Student: The target is a bacterial DUF2383 domain-containing protein, possibly just one domain of it. Its sequence is MNKNHDASDGIDDALIAEATAQLNQEIKVLDTWLAELAHAATSDEESMAAYQSYTDMRASRCEMLSSLANQIKGDGQSA

The starting binder is a nanobody, numbered sequentially along the chain: QVQLVESGGGLVQAGGSLRLACIASGRTFSRYAMAWFRQAPGKEREFVAAISSSGDITYYGESVKGRFTISRDNAKNTVYLQMNRLKPEDTAVYFCAAVFGKKSLTDLPSLYQFWGQGTQVTVSS

Predicted complex (target, then binder):
């Protein structure tokens, strides 16, 4: 069982919610930028590097969101 | 790949003006959106202003709107921050930042790819 007691008075939940909101906001911005690069229809080296960079940044945020979600599920085990 | 160097900081009296410059070295400055952020001791980094790669779109933090103007000269690989009617609350280290893309404007510092070392601005009362 998780050694972090779920008896936290909501502080951990509030921090998780804030981090989740920030990550989702960052993903939303990254999706906008990826769409813009795709619409430009250019494949020069710099555009491709930027697209890869934004893709990597987006993947990192998705992994962080998964990690936060697992913290919540790890406490419950049923979800 | 893009190196940024700020200059123009210093000590100024309240009500005065300063002009910061951020010179980019490397390639393709004209393809990067640029921003200024600032950080006072013990505080979180605060968004100041951003400008699109062509300079046609600008965006300002509420605390500086109407007093600060961001601009760029792509021929000189330079972005500027004109700061007017300075207040002691503007005292901070000012950082230049860059991100690839024509309209890649954001007030989220974590999304900017390249950063300068910062220049100190001190506004005395």
């Amino acid at each position: 069982m998780n050694k972090n007691h779920d008896a936290s008075d909501g502080i951990d939940d509030a921090l998780i919610a804030e981090a989740t909101a920030q990550l989702n906001q960052e993903i939303k911005v990254l999706d906008t930028w990826l769409a813009e690069l795709a619409h430009a229809a250019t494949s020069d080296e710099e555009s491709m590097a930027a697209y890869q960079s934004y893709t990597d940044m987006r993947a990192s945020r998705c992994e962080m969101l998964s990690s936060l979600a697992n913290q919540i599920k790890g406490d419950g085990q049923s979800a | 790949q893009v190196q940024l160097v700020e200059s123009g900081g210093g000590l100024v009296q309240a009500g005065g003006s300063l002009r910061l410059a951020c010179i980019a070295s490397g390639r393709t400055f004209s393809r990067y959106a640029m921003a200024w952020f600032r950080q006072a001791p013990g505080k979180e980094r605060e968004f100041v202003a951003a400008i699109s790669s062509s300079g046609d779109i600008t965006y300002y933090g509420e605390s500086v709107k109407g007093r600060f103007t961001i601009s760029r000269d792509n021929a000189k690989n330079t972005v500027y921050l004109q700061m007017n009617r300075l207040k002691p609350e503007d005292t901070a280290v000012y950082f230049c930042a860059a991100v690839f893309g024509k309209k890649s404007l954001t007030d989220l510092p974590s999304l900017y790819q390249f950063w300068g070392q910062g220049t100190q601005v001190t506004v005395s009362s």

Where do they meet?

Tutor: On a mostly helical site, where the target's Val29, Leu30, Trp33, Leu37, Tyr54 and Met57 offer nonpolar surface alongside the acidic Glu26, Asp44 and Glu46. The binder uses its CDR1 and CDR3 loops. Every structure and outcome here is a model's prediction, with no laboratory measurement behind it. Each design is compared with the incumbent, the best so far.

Student: What happens with the binder's Thr106 to Leu, in CDR3?

Tutor: It ranks far lower. Threonine rests against the target's Trp33, but with leucine the model cannot place the binder reliably. The longer side chain may not fit there.

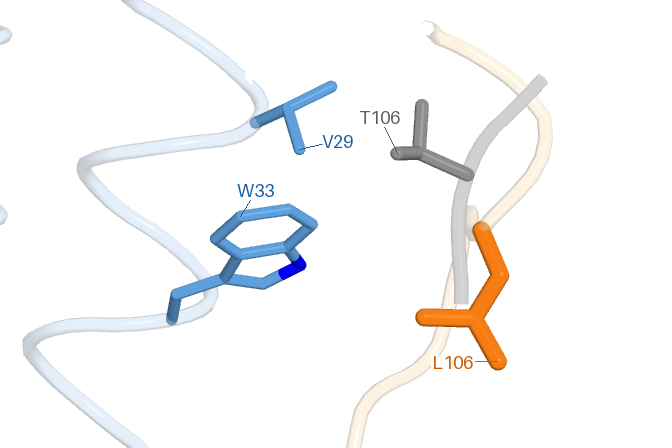
Thr106 to Leu near the target's Val29 and Trp33, with the old side chain gray, the new one orange and target residues blue. The close-ups each come from a single predicted structure, whose polar contacts are dashed; a bond that most other predictions lack is treated as absent in the text.

Student: And Arg31 to Gly, in CDR1?

Tutor: The ranking hardly moves. Arginine forms salt bridges with the target's Asp44 and Glu46 and a hydrogen bond to Ser47, while glycine makes no lasting contact. Nearby contacts shift too, including loss of the hydrogen bond from the binder's Tyr32 to Glu46. These exposed polar interactions may add little, since water competes for them.

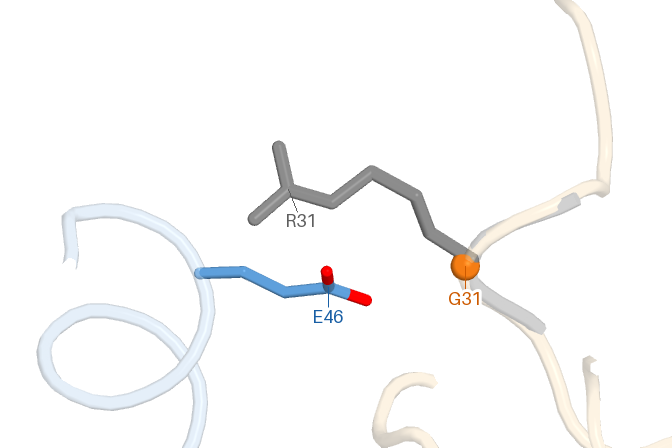
Arg31 to Gly near the target's Glu46, with the old binder laid onto the new pose.

Student: What about Arg27 to Gln, in the same loop?

Tutor: It comes out level. Both side chains only graze the target's Glu46, so the positive charge seems dispensable.

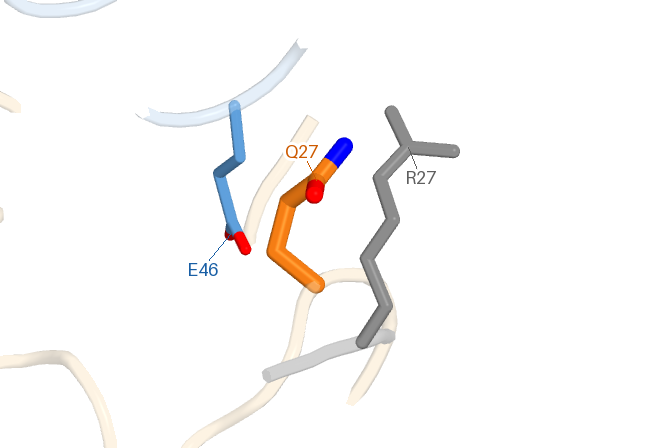
Arg27 to Gln beside the target's Glu46.

Student: How does Gly101 to Arg fare, in CDR3?

Tutor: It is expected to hurt. Glycine just brushes the target's Tyr54, whereas arginine lies against Trp33 and forms a salt bridge with Glu36. However, the binder's Val99 loses contact with Tyr54, and its Ser104 trades packing against Trp33 for a hydrogen bond. Disturbing the loop may cost more than the salt bridge returns.

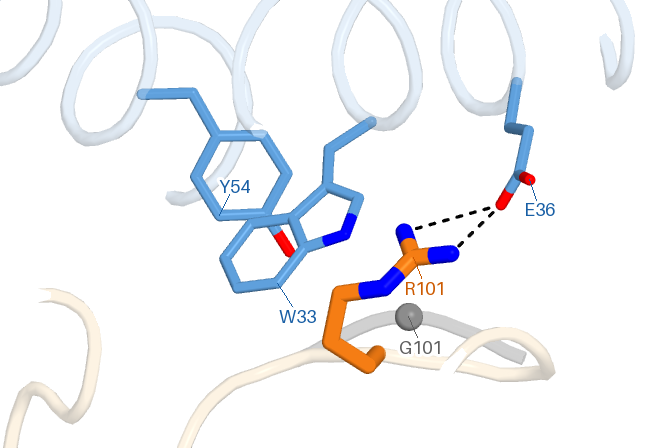
Gly101 to Arg with the target's Trp33, Glu36 and Tyr54.

Student: And Lys103 to Asn, further along CDR3?

Tutor: That ranks higher and becomes the incumbent. Either residue only skims the target's Trp33 and Glu36, so the contacts don't explain the gain.

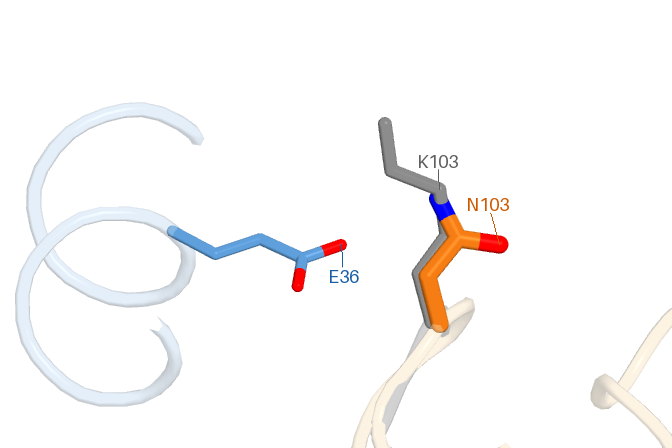
Lys103 to Asn near the target's Glu36.

Student: With Asn103 in place, what does Leu111 to Asn do?

Tutor: The design is much less likely to bind, by the model. This CDR3 leucine nestles among the target's Glu26, Val29, Leu30, Trp33 and Met57, and with asparagine no dependable pose emerges. A polar amide is probably a poor partner for that largely hydrophobic patch.

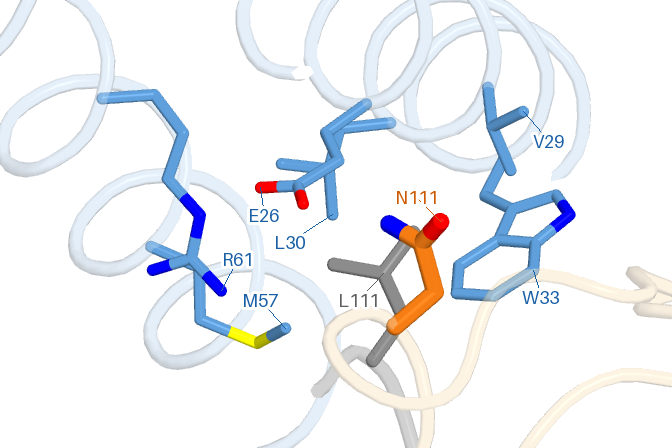
Leu111 to Asn among the target's Glu26, Val29, Leu30, Trp33, Met57 and Arg61.

Student: What about Pro109 to Ala, also in CDR3?

Tutor: It comes out ahead in the prediction and is carried forward. Neither residue keeps a contact with the target. Proline restricts the backbone, so alanine might let the loop settle better, but that is an inference.

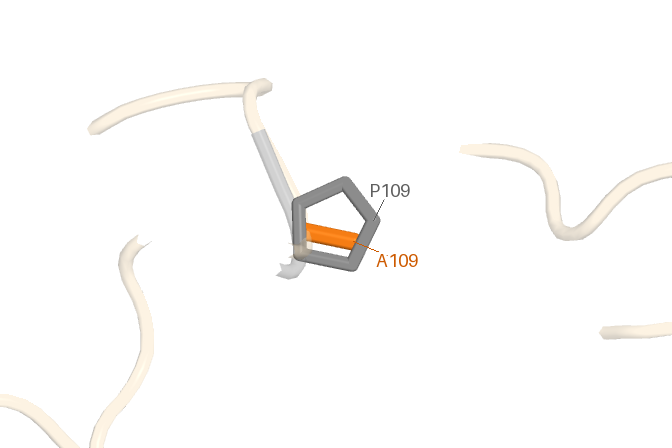
Pro109 to Ala, with no target residue close enough to draw.

Student: The incumbent now has Asn103 and Ala109. How about Val99 to Ile, near the start of CDR3?

Tutor: This design ranks lower. Both side chains press against the target's Trp33 and Tyr54. The binder's Ser110 gains a backbone hydrogen bond to Arg61, while its Gln113 loses a hydrogen bond to Tyr54. The extra carbon may nudge the loop out of position.

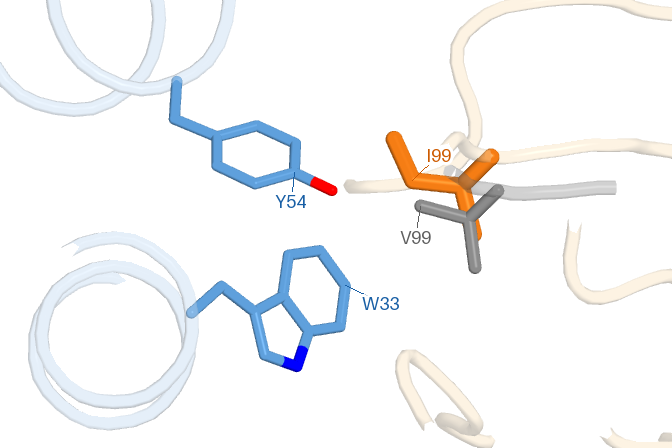
Val99 to Ile against the target's Trp33 and Tyr54.

Student: And Val99 to Ala?

Tutor: That substitution is expected to help, and it joins the incumbent. Alanine keeps valine's contact with the target's Trp33 and gives up Tyr54. With isoleucine behind valine and alanine ahead, space here appears tight.

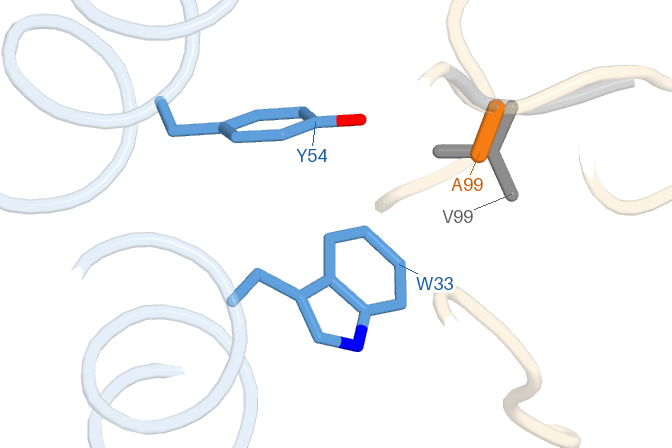
Val99 to Ala with the target's Trp33 and Tyr54.

Student: What does Ala33 to Ser do in the binder's CDR1?

Tutor: It ranks about the same, so alanine stays. Neither holds a contact with the target, leaving the added hydroxyl no evident partner there.

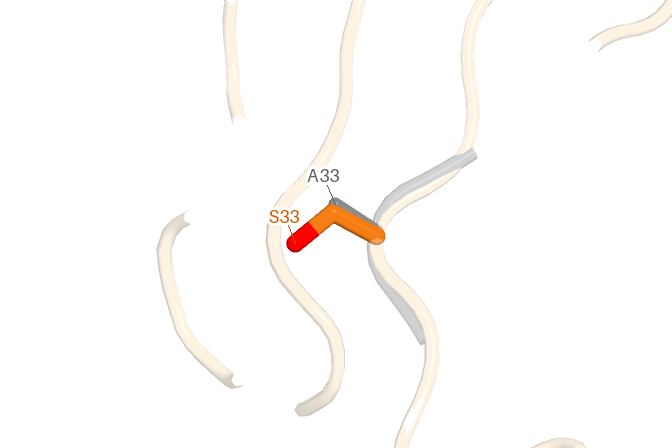
The binder's Ala33 to Ser, with no target residue near enough to show.

Student: And Ser110 to Ile, in CDR3?

Tutor: It comes out behind in the prediction. Serine donates a hydrogen bond to the target's Glu26. Isoleucine's side chain cannot, and it only brushes Glu26 and Arg61. These charged neighbors probably suit a small polar group better.

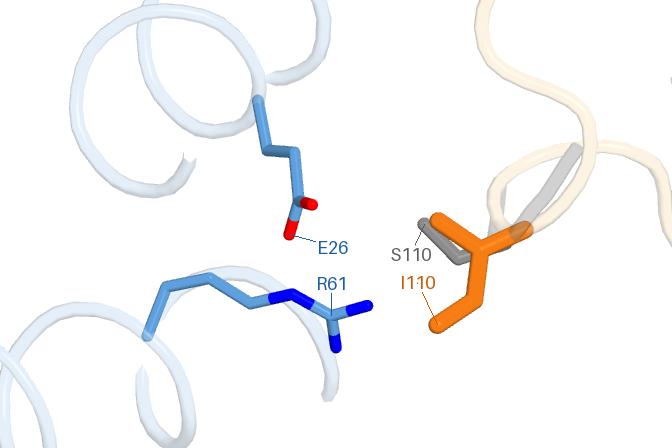
Ser110 to Ile near the target's Glu26 and Arg61.

Student: What about Asp107 to Gln, in the same loop?

Tutor: The prediction is essentially unchanged. Aspartate has no stable contact, and glutamine just reaches the target's Gln25, so losing this negative charge seems to matter little.

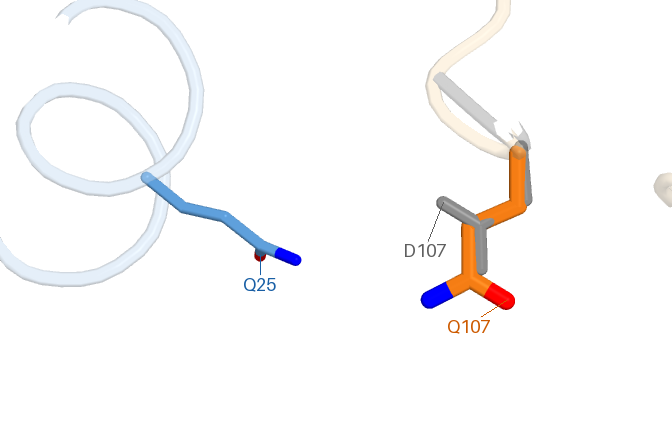
Asp107 to Gln near the target's Gln25.

Student: How does Leu111 to Arg fare?

Tutor: It ranks far lower. Leucine's fit against the target's Val29, Leu30, Trp33 and Met57 gives way to an uncertain pose, even though Glu26 might offer arginine a partner. Together with asparagine, this suggests the position needs a hydrophobic side chain.

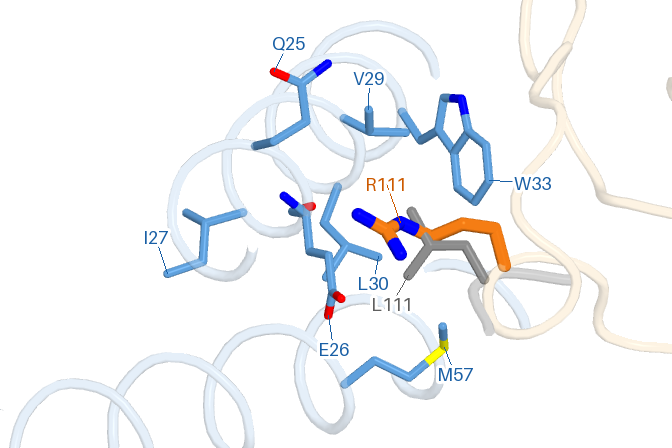
Leu111 to Arg among the target's Gln25, Glu26, Ile27, Val29, Leu30, Trp33 and Met57.

Student: And Leu108 to Tyr, in CDR3?

Tutor: It finishes even with the incumbent. Leucine lies along the target's Gln25 and Glu26, and the larger ring adds Gln22 and Val29. The binder's Ser110 gains a hydrogen bond to Arg61, but its Leu111 loses Met57. Those changes may cancel out.

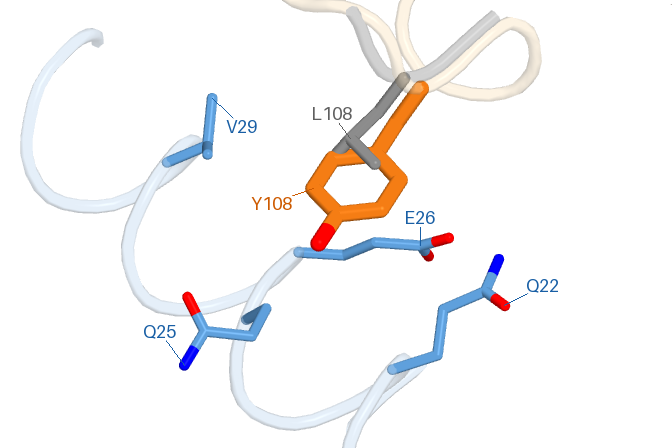
Leu108 to Tyr along the target's Gln22, Gln25, Glu26 and Val29.

Student: What happens with Asp107 to Tyr?

Tutor: It is expected neither to help nor to hurt. Where aspartate makes no lasting contact, tyrosine only grazes the target's Gln25, as glutamine does. The position seems tolerant.

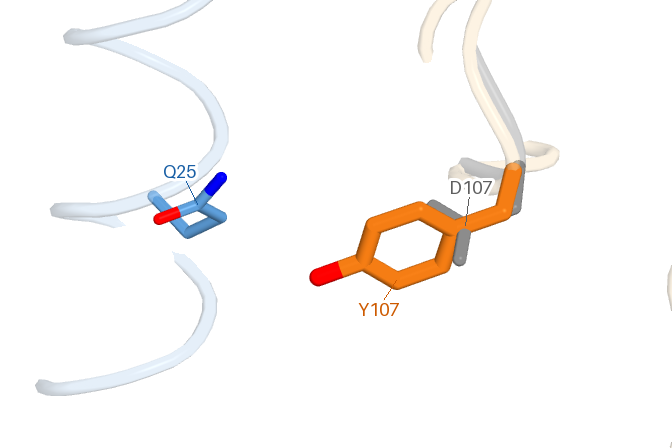
Asp107 to Tyr near the target's Gln25.

Student: And Leu105 to Ala, also in CDR3?

Tutor: The ranking holds steady. Leucine's faint contact with the target's Trp33 disappears, and the binder's Ser110 gains a backbone hydrogen bond to Arg61. This leucine apparently contributes little.

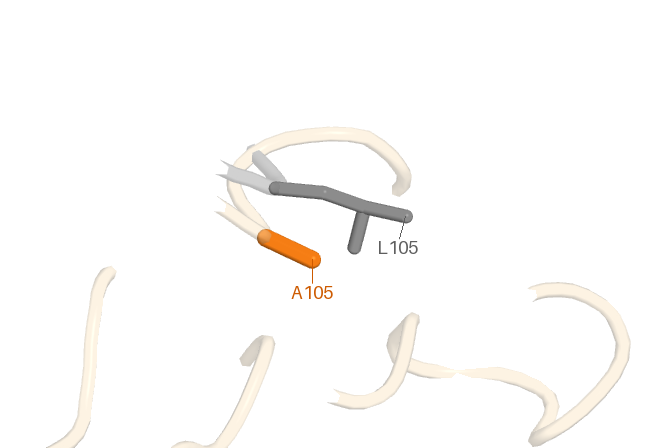
Leu105 to Ala, with no target residue close enough to draw.

Student: Which design is best overall?

Tutor: The one combining Val99 to Ala, Lys103 to Asn and Pro109 to Ala. It ranks far higher than the start, and its predicted interface is confident. Its sequence is QVQLVESGGGLVQAGGSLRLACIASGRTFSRYAMAWFRQAPGKEREFVAAISSSGDITYYGESVKGRFTISRDNAKNTVYLQMNRLKPEDTAVYFCAAAFGKNSLTDLASLYQFWGQGTQVTVSS

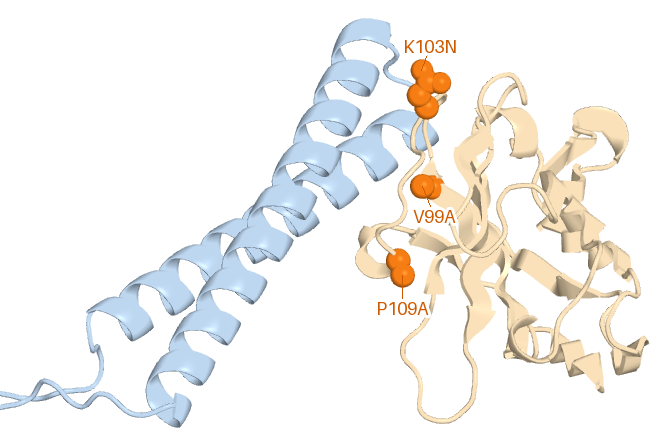
The final complex, with the target pale blue, the binder pale orange and side chains that differ from the start as orange spheres.

Student: So what does this target want from a binder?

Tutor: The predictions favor a CDR3 fitted closely around the target's Trp33, with hydrophobic Leu111 in the neighboring patch, compact Thr106 and Ala99 against the ring, and polar Ser110 bonding to Glu26. They also prefer Asn103 and Ala109, for reasons the contacts leave open.

The binder's Phe100 touches the target's Leu37, Glu46, Ser47 and Ala50, and its Thr28 and Tyr32 hydrogen-bond to Glu46, though no substitution tests these residues. Binder positions 27, 31, 33, 105, 107 and 108 tolerate the changes tried.

The predictions argue against polar or charged residues at binder position 111, extra bulk at 99, 101 or 106, and a hydrophobic replacement at 110. Added contacts alone do not bring stronger predicted binding.